# Reshaping a minibinder for an Actinocatenispora SCP-2 protein

A tryptophan, the only one in its chain, marks the binding site on this SCP-2 sterol transfer family protein from Actinocatenispora. The binder was a helical miniprotein of 69 residues. Nothing was measured at the bench: all structures and outcomes came from computational prediction.

Target: MATVEECRQALDTLSERMVAHAAELSSTVNLDRRMVLRLRDLGVAFRGRMNDGAITEIEPGDDPKARIQIELTSDDLVAMVDGQLDFARSWAAGRVSVKANVLDLLKLRKLL

Starting binder: QKSKAYKKILKKLKKRVKKLSKSGATKESLERFAEIFEELVEENPDEMSEEEQLELFKIFIELYVALQQ

Computed backbone of the complex, before any changes:
């Protein structure tokens, strides 16, 4: 079980990587949505914005109206950012839960 | 229980997987299918329920991941 602080650090790292790649990806992921990531084992959430292939504006707290909702464990979040766990495989196996509109999901597959 | 549209799209997806397996899978071939899936959903949003659309997407992403080796 990772701490809330470790999960925030992981998300900040992921955000920085996605921002750095956004210039290469922005023409292929044209999407602007509020999103939330829920850590089911810690009982906390982080909310943010998916825009042009990057996640930014990360804040603590839930967003039940977010168009993109992701749920996973704290350890799995850290492992994915550290390159130890593949997001798409974890999603396919049911380890990561994703709720979103299918058209949005189709656009988001380009990040995999 | 599944709609006619769901069954048609599932059949098309299975055909592409079979073709990819014979000729060697490429990411570009699945990207083409994703574009077709997107067009079908956009043009006829009421042909499939939201649940059916998500079921097809999960099948697609499982294959997408399997072929990214």
């Amino acid at each position: 079980m990772a701490t809330v602080e470790e999960c925030r650090q992981a998300l900040d790292t992921l955000s920085e990587r996605m921002v750095a790649h956004a210039a290469e990806l922005s023409s292929t992921v044209n999407l602007d949505r509020r999103m939330v990531l829920r850590l089911r084992d810690l009982g906390v959430a982080f909310r943010g914005r998916m825009n042009d292939g990057a996640i930014t504006e990360i804040e603590p707290g839930d967003d039940p109206k977010a168009r993109i909702q992701i749920e996973l464990t704290s350890d799995d979040l850290v492992a994915m950012v550290d390159g130890q766990l593949d997001f798409a495989r974890s999603w396919a196996a049911g380890r990561v839960s994703v709720k979103a509109n299918v058209l949005d999901l189709l656009k988001l597959r380009k990040l995999l | 229980q599944k709609s006619k549209a769901y069954k048609k799209i599932l059949k098309k997806l299975k055909k592409r997987v079979k073709k990819l397996s014979k000729s060697g899978a490429t990411k570009e071939s699945l990207e083409r299918f994703a574009e077709i899936f997107e067009e079908l959903v956009e043009e006829n949003p009421d042909e499939m329920s939201e649940e059916e659309q998500l079921e097809l997407f999960k099948i697609f992403i499982e294959l997408y991941v399997a072929l990214q080796q």

The binder's second helix faced target V102, L103, L106 and R109, and its third also reached W91 and its neighbors. Every replacement was in the binder; residues numbered above 69 belong to the target. Each mutant was built on the current lead and compared with it.

## K27A, A34R and F37K

In the second helix, K27 grazed target L112, A34 lay against R109, and F37 covered V102 and L106. This mutant seemed, in the prediction, to bind far less strongly than the starting design. No reliable pose emerged. Positive charges beside an arginine and a hydrophobic patch were plausible culprits.

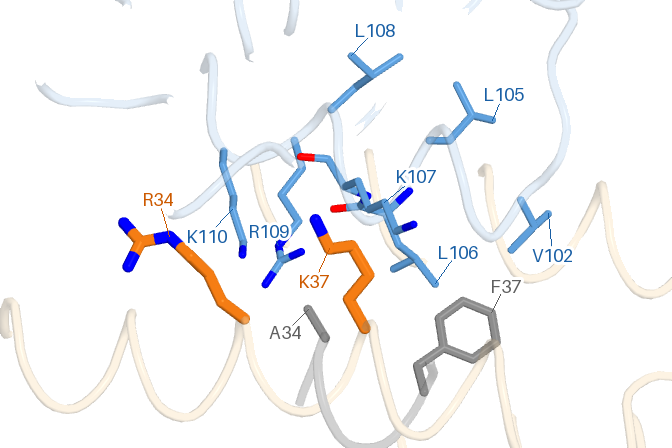
F37K and A34R near target V102, L106 and R109, with old side chains gray, new ones orange and target residues blue. These views use one predicted model apiece and draw its polar contacts as dashes; only those that persist from model to model count as bonds in the text.

## A34Q and Q53T

A34 touched target R109, and Q53, in the third helix, touched V102. With both replaced, the modelled association was heavily disfavored. Again there was no trustworthy pose, so contacts could not explain the loss.

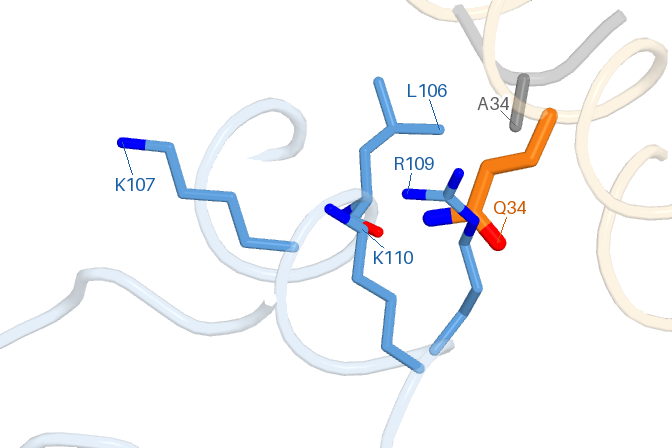
A34Q near target L106 and R109.

## P45I

P45, in the loop between these helices, had no lasting target contact. The predicted call was better, making this the current lead. I45 took over target L103 from V41 and E42, while F37 left V102 and L54 reached N101. The isoleucine probably extended the hydrophobic face.

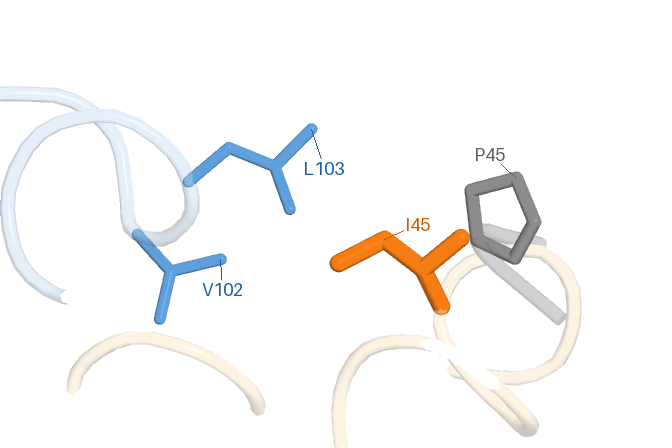
P45I near target V102 and L103.

## Q53F

Q53 rested on target V102. The phenylalanine mutant appeared to bind much more weakly in the model. It had no convincing pose; perhaps the ring was too bulky.

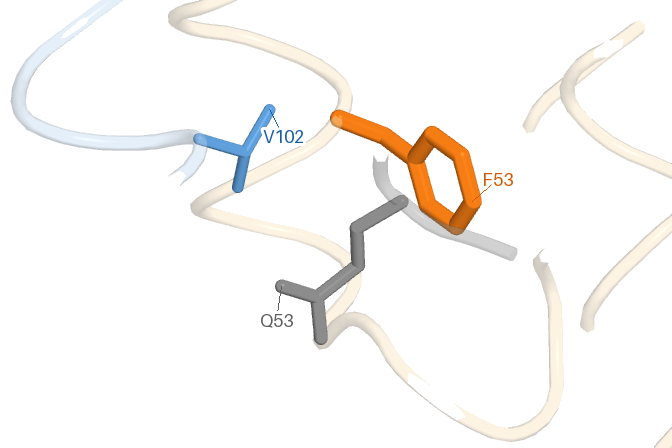
Q53F near target V102.

## A34L and I61L

A34 met target R109, and I61, in the third helix, met A92. For this pair, the computed association was disfavored. L34 still touched R109 and L61 moved to A88 and W91, but binder E31 and E38 lost their salt bridges to R109, a likely cost.

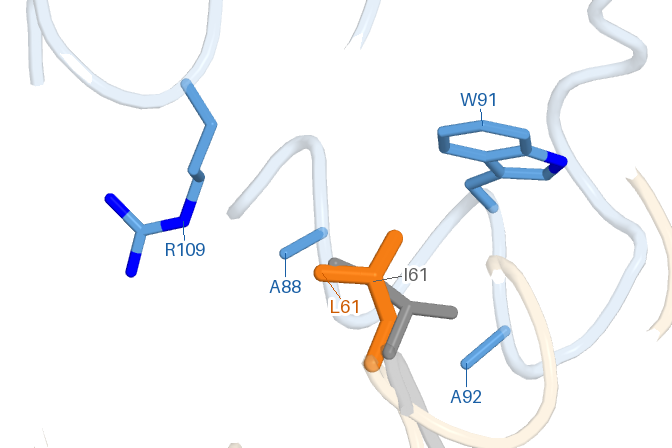
I61L near target A88, W91 and A92.

## A34L

Here the alanine against target R109 was replaced alone. The predicted call was far worse. L34 held no steady contact, and binder F60 lost R109 as the interface shifted. Position 34 probably had little room, and I61L had apparently softened the damage in the previous mutant.

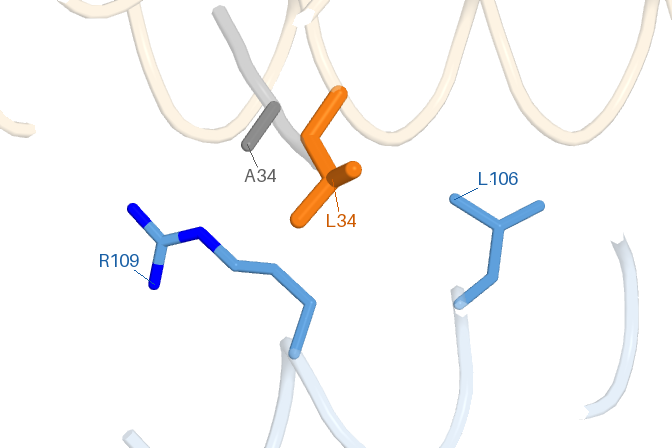
A34L near target L106 and R109.

## E31L, A34M and V41T

Along the second helix, E31 formed a salt bridge with target R109, A34 touched that arginine, and V41 touched V102. Predicted binding looked much weaker. M34 retained R109 and T41 contacted V102 and L106, but L31 lost the bridge. Missing charge and extra bulk may both have hurt.

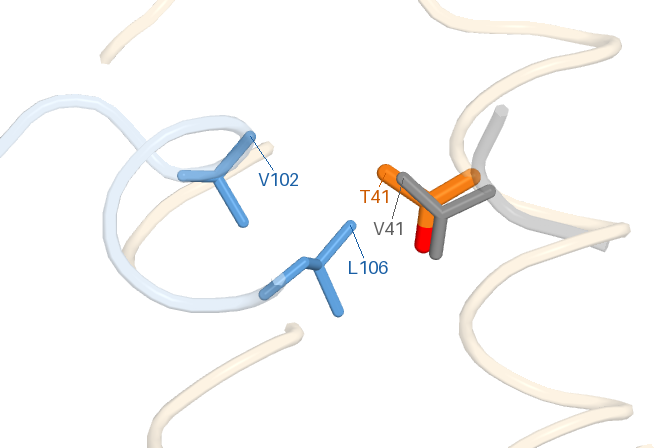
V41T near target V102 and L106.

## L54Q and I61L

In the third helix, L54 lay against target N101 and V102, and I61 against A92. The modelled association was favored, and this mutant became the current lead. Q54 hydrogen-bonded to the backbone of A100, while L61 added W91. An amide suits exposed loop backbone and leucine suits an aromatic ring, so either could have helped.

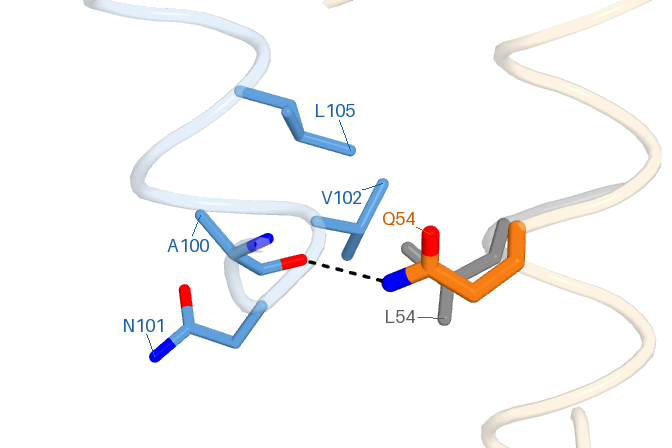
L54Q near target A100, N101 and V102.

## F57L, V65Q and Q68W

Along the third helix, F57 contacted target W91, L105 and L106, V65 contacted A88, R89 and A92, and Q68 brushed R89. The computed call was far worse. L57 traded L106 for V102, Q65 kept only A92, and W68 found no stable partner. Poorer hydrophobic coverage was a likely cause.

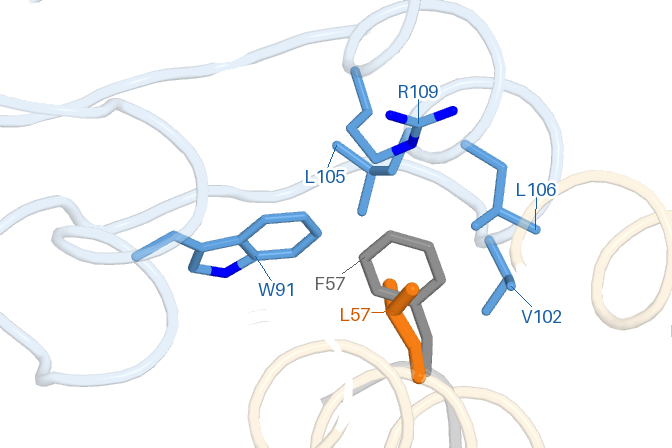
F57L near target W91, V102, L105 and L106.

## E62V and V65R

E62 touched target A92, beside V65 on A88, R89 and A92. The model suggested much weaker binding. V62 only skimmed those residues, while R65 formed a salt bridge with D86 and a hydrogen bond to the L112 backbone. These polar gains apparently failed to offset lost packing, including binder L61 on A92.

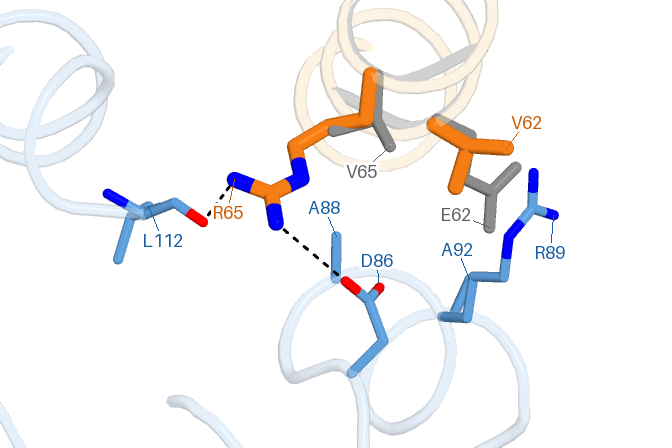
V65R and E62V near target D86, A88, R89, A92 and L112.

## E39S

E39, in the second helix, made no steady target contact. Predicted association was on par with the current lead, which was retained. S39 was also unengaged, as befits a position outside the interface.

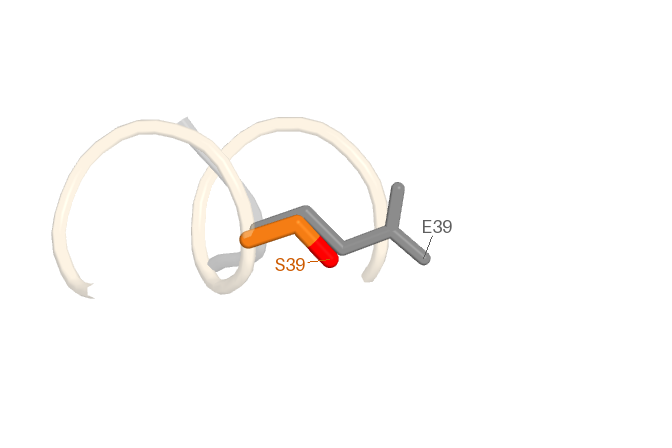
E39S, with no target residue close enough to draw.

## I45V, F60M and Q69N

I45 touched target L103, third-helix F60 touched R109, and terminal Q69 grazed R89. The predicted call was worse. M60 kept R109, but V45 and N69 had no lasting contacts. Valine may have been too short to reach L103.

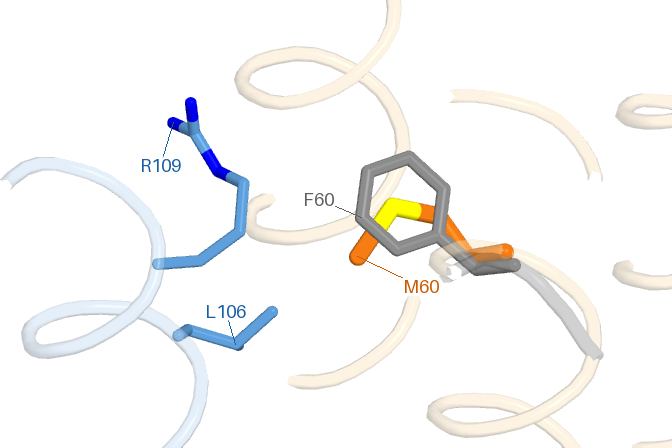
F60M near target L106 and R109.

## E38D, Q53M and Q54M

Second-helix E38 lay on target L106, Q53 touched V102, and Q54 bonded to the A100 backbone. Modelled binding appeared far weaker. D38 formed a salt bridge with R109, M53 kept V102, and M54 met V102 and L105. Methionine's side chain could not reproduce the A100 hydrogen bond, one possible cause.

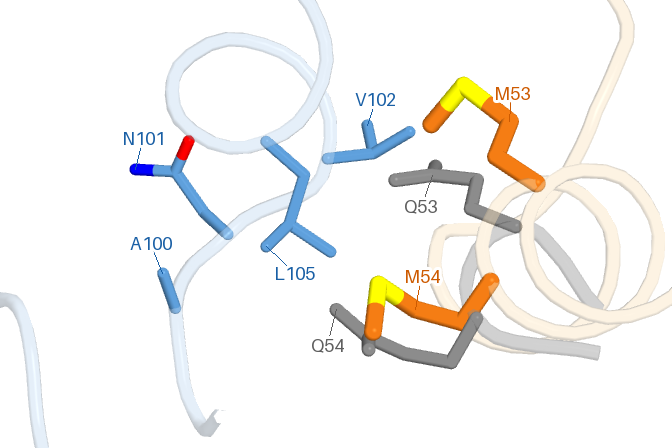
Q54M and Q53M near target A100, V102 and L105.

## F60H

F60 leaned against target R109. With histidine there, the computed association roughly matched the current lead, which stayed. H60 only grazed R109, suggesting that close packing here was dispensable.

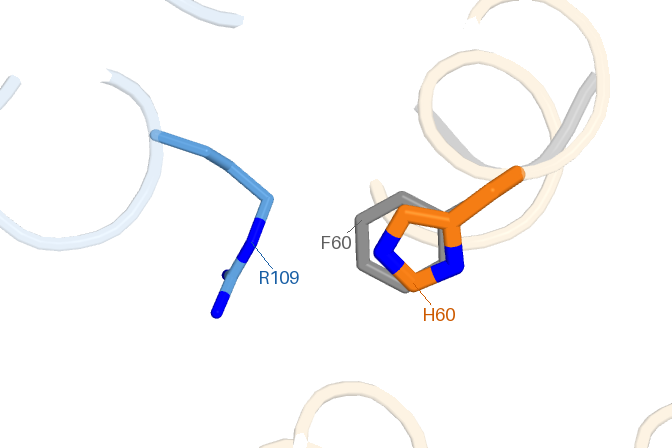
F60H near target R109.

## E31Q and V41E

E31 paired with target R109, and V41 covered V102 and L106. The predicted call was far worse. Q31 lost the salt bridge, and E41 kept only V102. Removing a paired charge and placing another against hydrophobic residues could each have been costly.

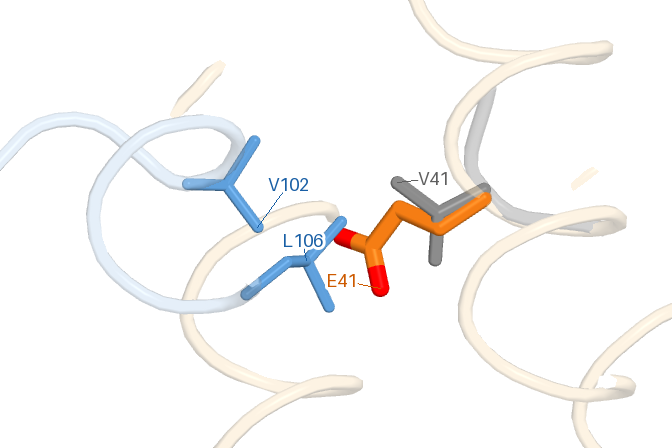
V41E near target V102 and L106.

## Q53G, E62Q and Q68N

Q53 touched target V102, E62 touched A92, and Q68 brushed R89. This mutant seemed to bind more strongly in the model and became the current lead. G53 scarcely met V102, while binder E50 reached N101. Q62 hydrogen-bonded to the A92 backbone, and N68 made a backbone hydrogen bond with R89. Extra room and new bonds may have shared the credit.

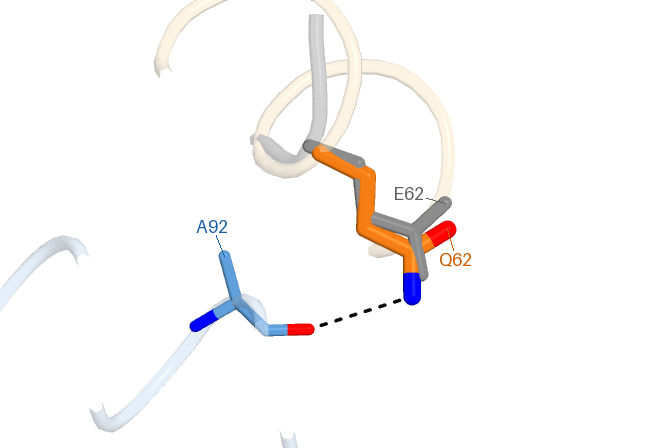
E62Q near target A92.

## K11R, V41I and D46S

K11, in the first helix, and D46, in the loop, lacked steady target contacts; V41 covered V102 and L106. Predicted association was about level with the current lead, so these replacements were not kept. R11 and S46 stayed unengaged, and I41 preserved valine's contacts, probably through similar chemistry. Binder I45 lost L103 without evident cost.

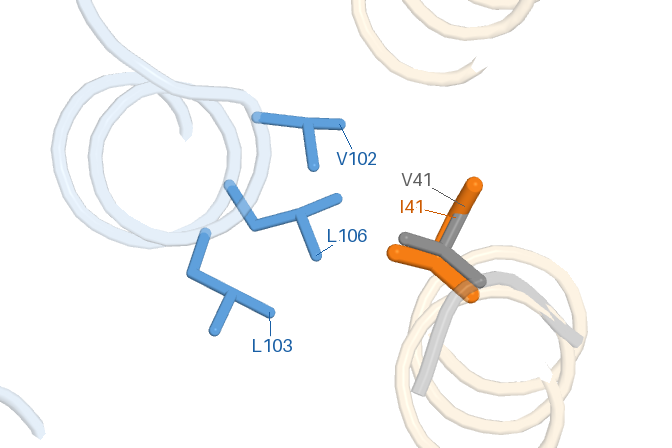
V41I near target V102, L103 and L106.

## The final design

The best design carried P45I, Q53G, L54Q, I61L, E62Q and Q68N. It was predicted to bind far better than the start, with a confidently modelled interface.

Final binder: QKSKAYKKILKKLKKRVKKLSKSGATKESLERFAEIFEELVEENIDEMSEEEGQELFKIFLQLYVALNQ

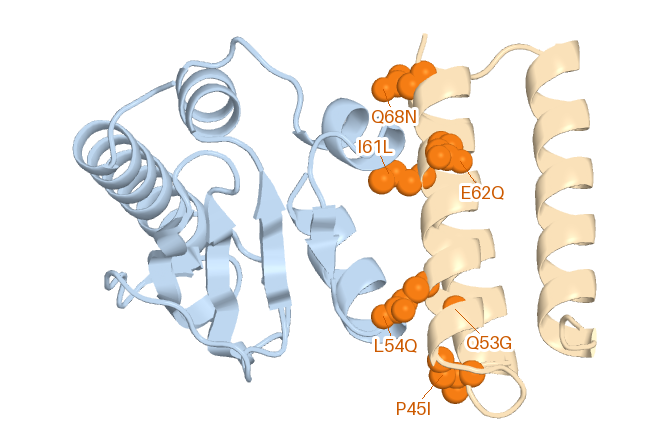
The final complex, with the target pale blue, the binder pale orange and changed side chains as orange spheres.

## What this target wants

The predictions favored a hydrophobic center: binder F57 and L61 against target W91, F37 on L106, valine or isoleucine at 41 over V102 and L106, I45 by L103, and V65 beside R89 and A92. Around it, they favored acidic E31 and E38 opposite target R109 and K110, and amides at 54, 62 and 68, where hydrogen bonds involved backbone atoms. Small residues suited 34 and 53, while 39 tolerated serine and 60 histidine.

The changes to avoid, by these predictions, were added bulk at 34 or 53, loss of the charge at 31, a smaller side chain at 57, and polar residues at 37, 41 or 65. Only P45I, A34L, Q53F, E39S and F60H were tried alone, so the remaining preferences are inferences from combined replacements and modelled contacts.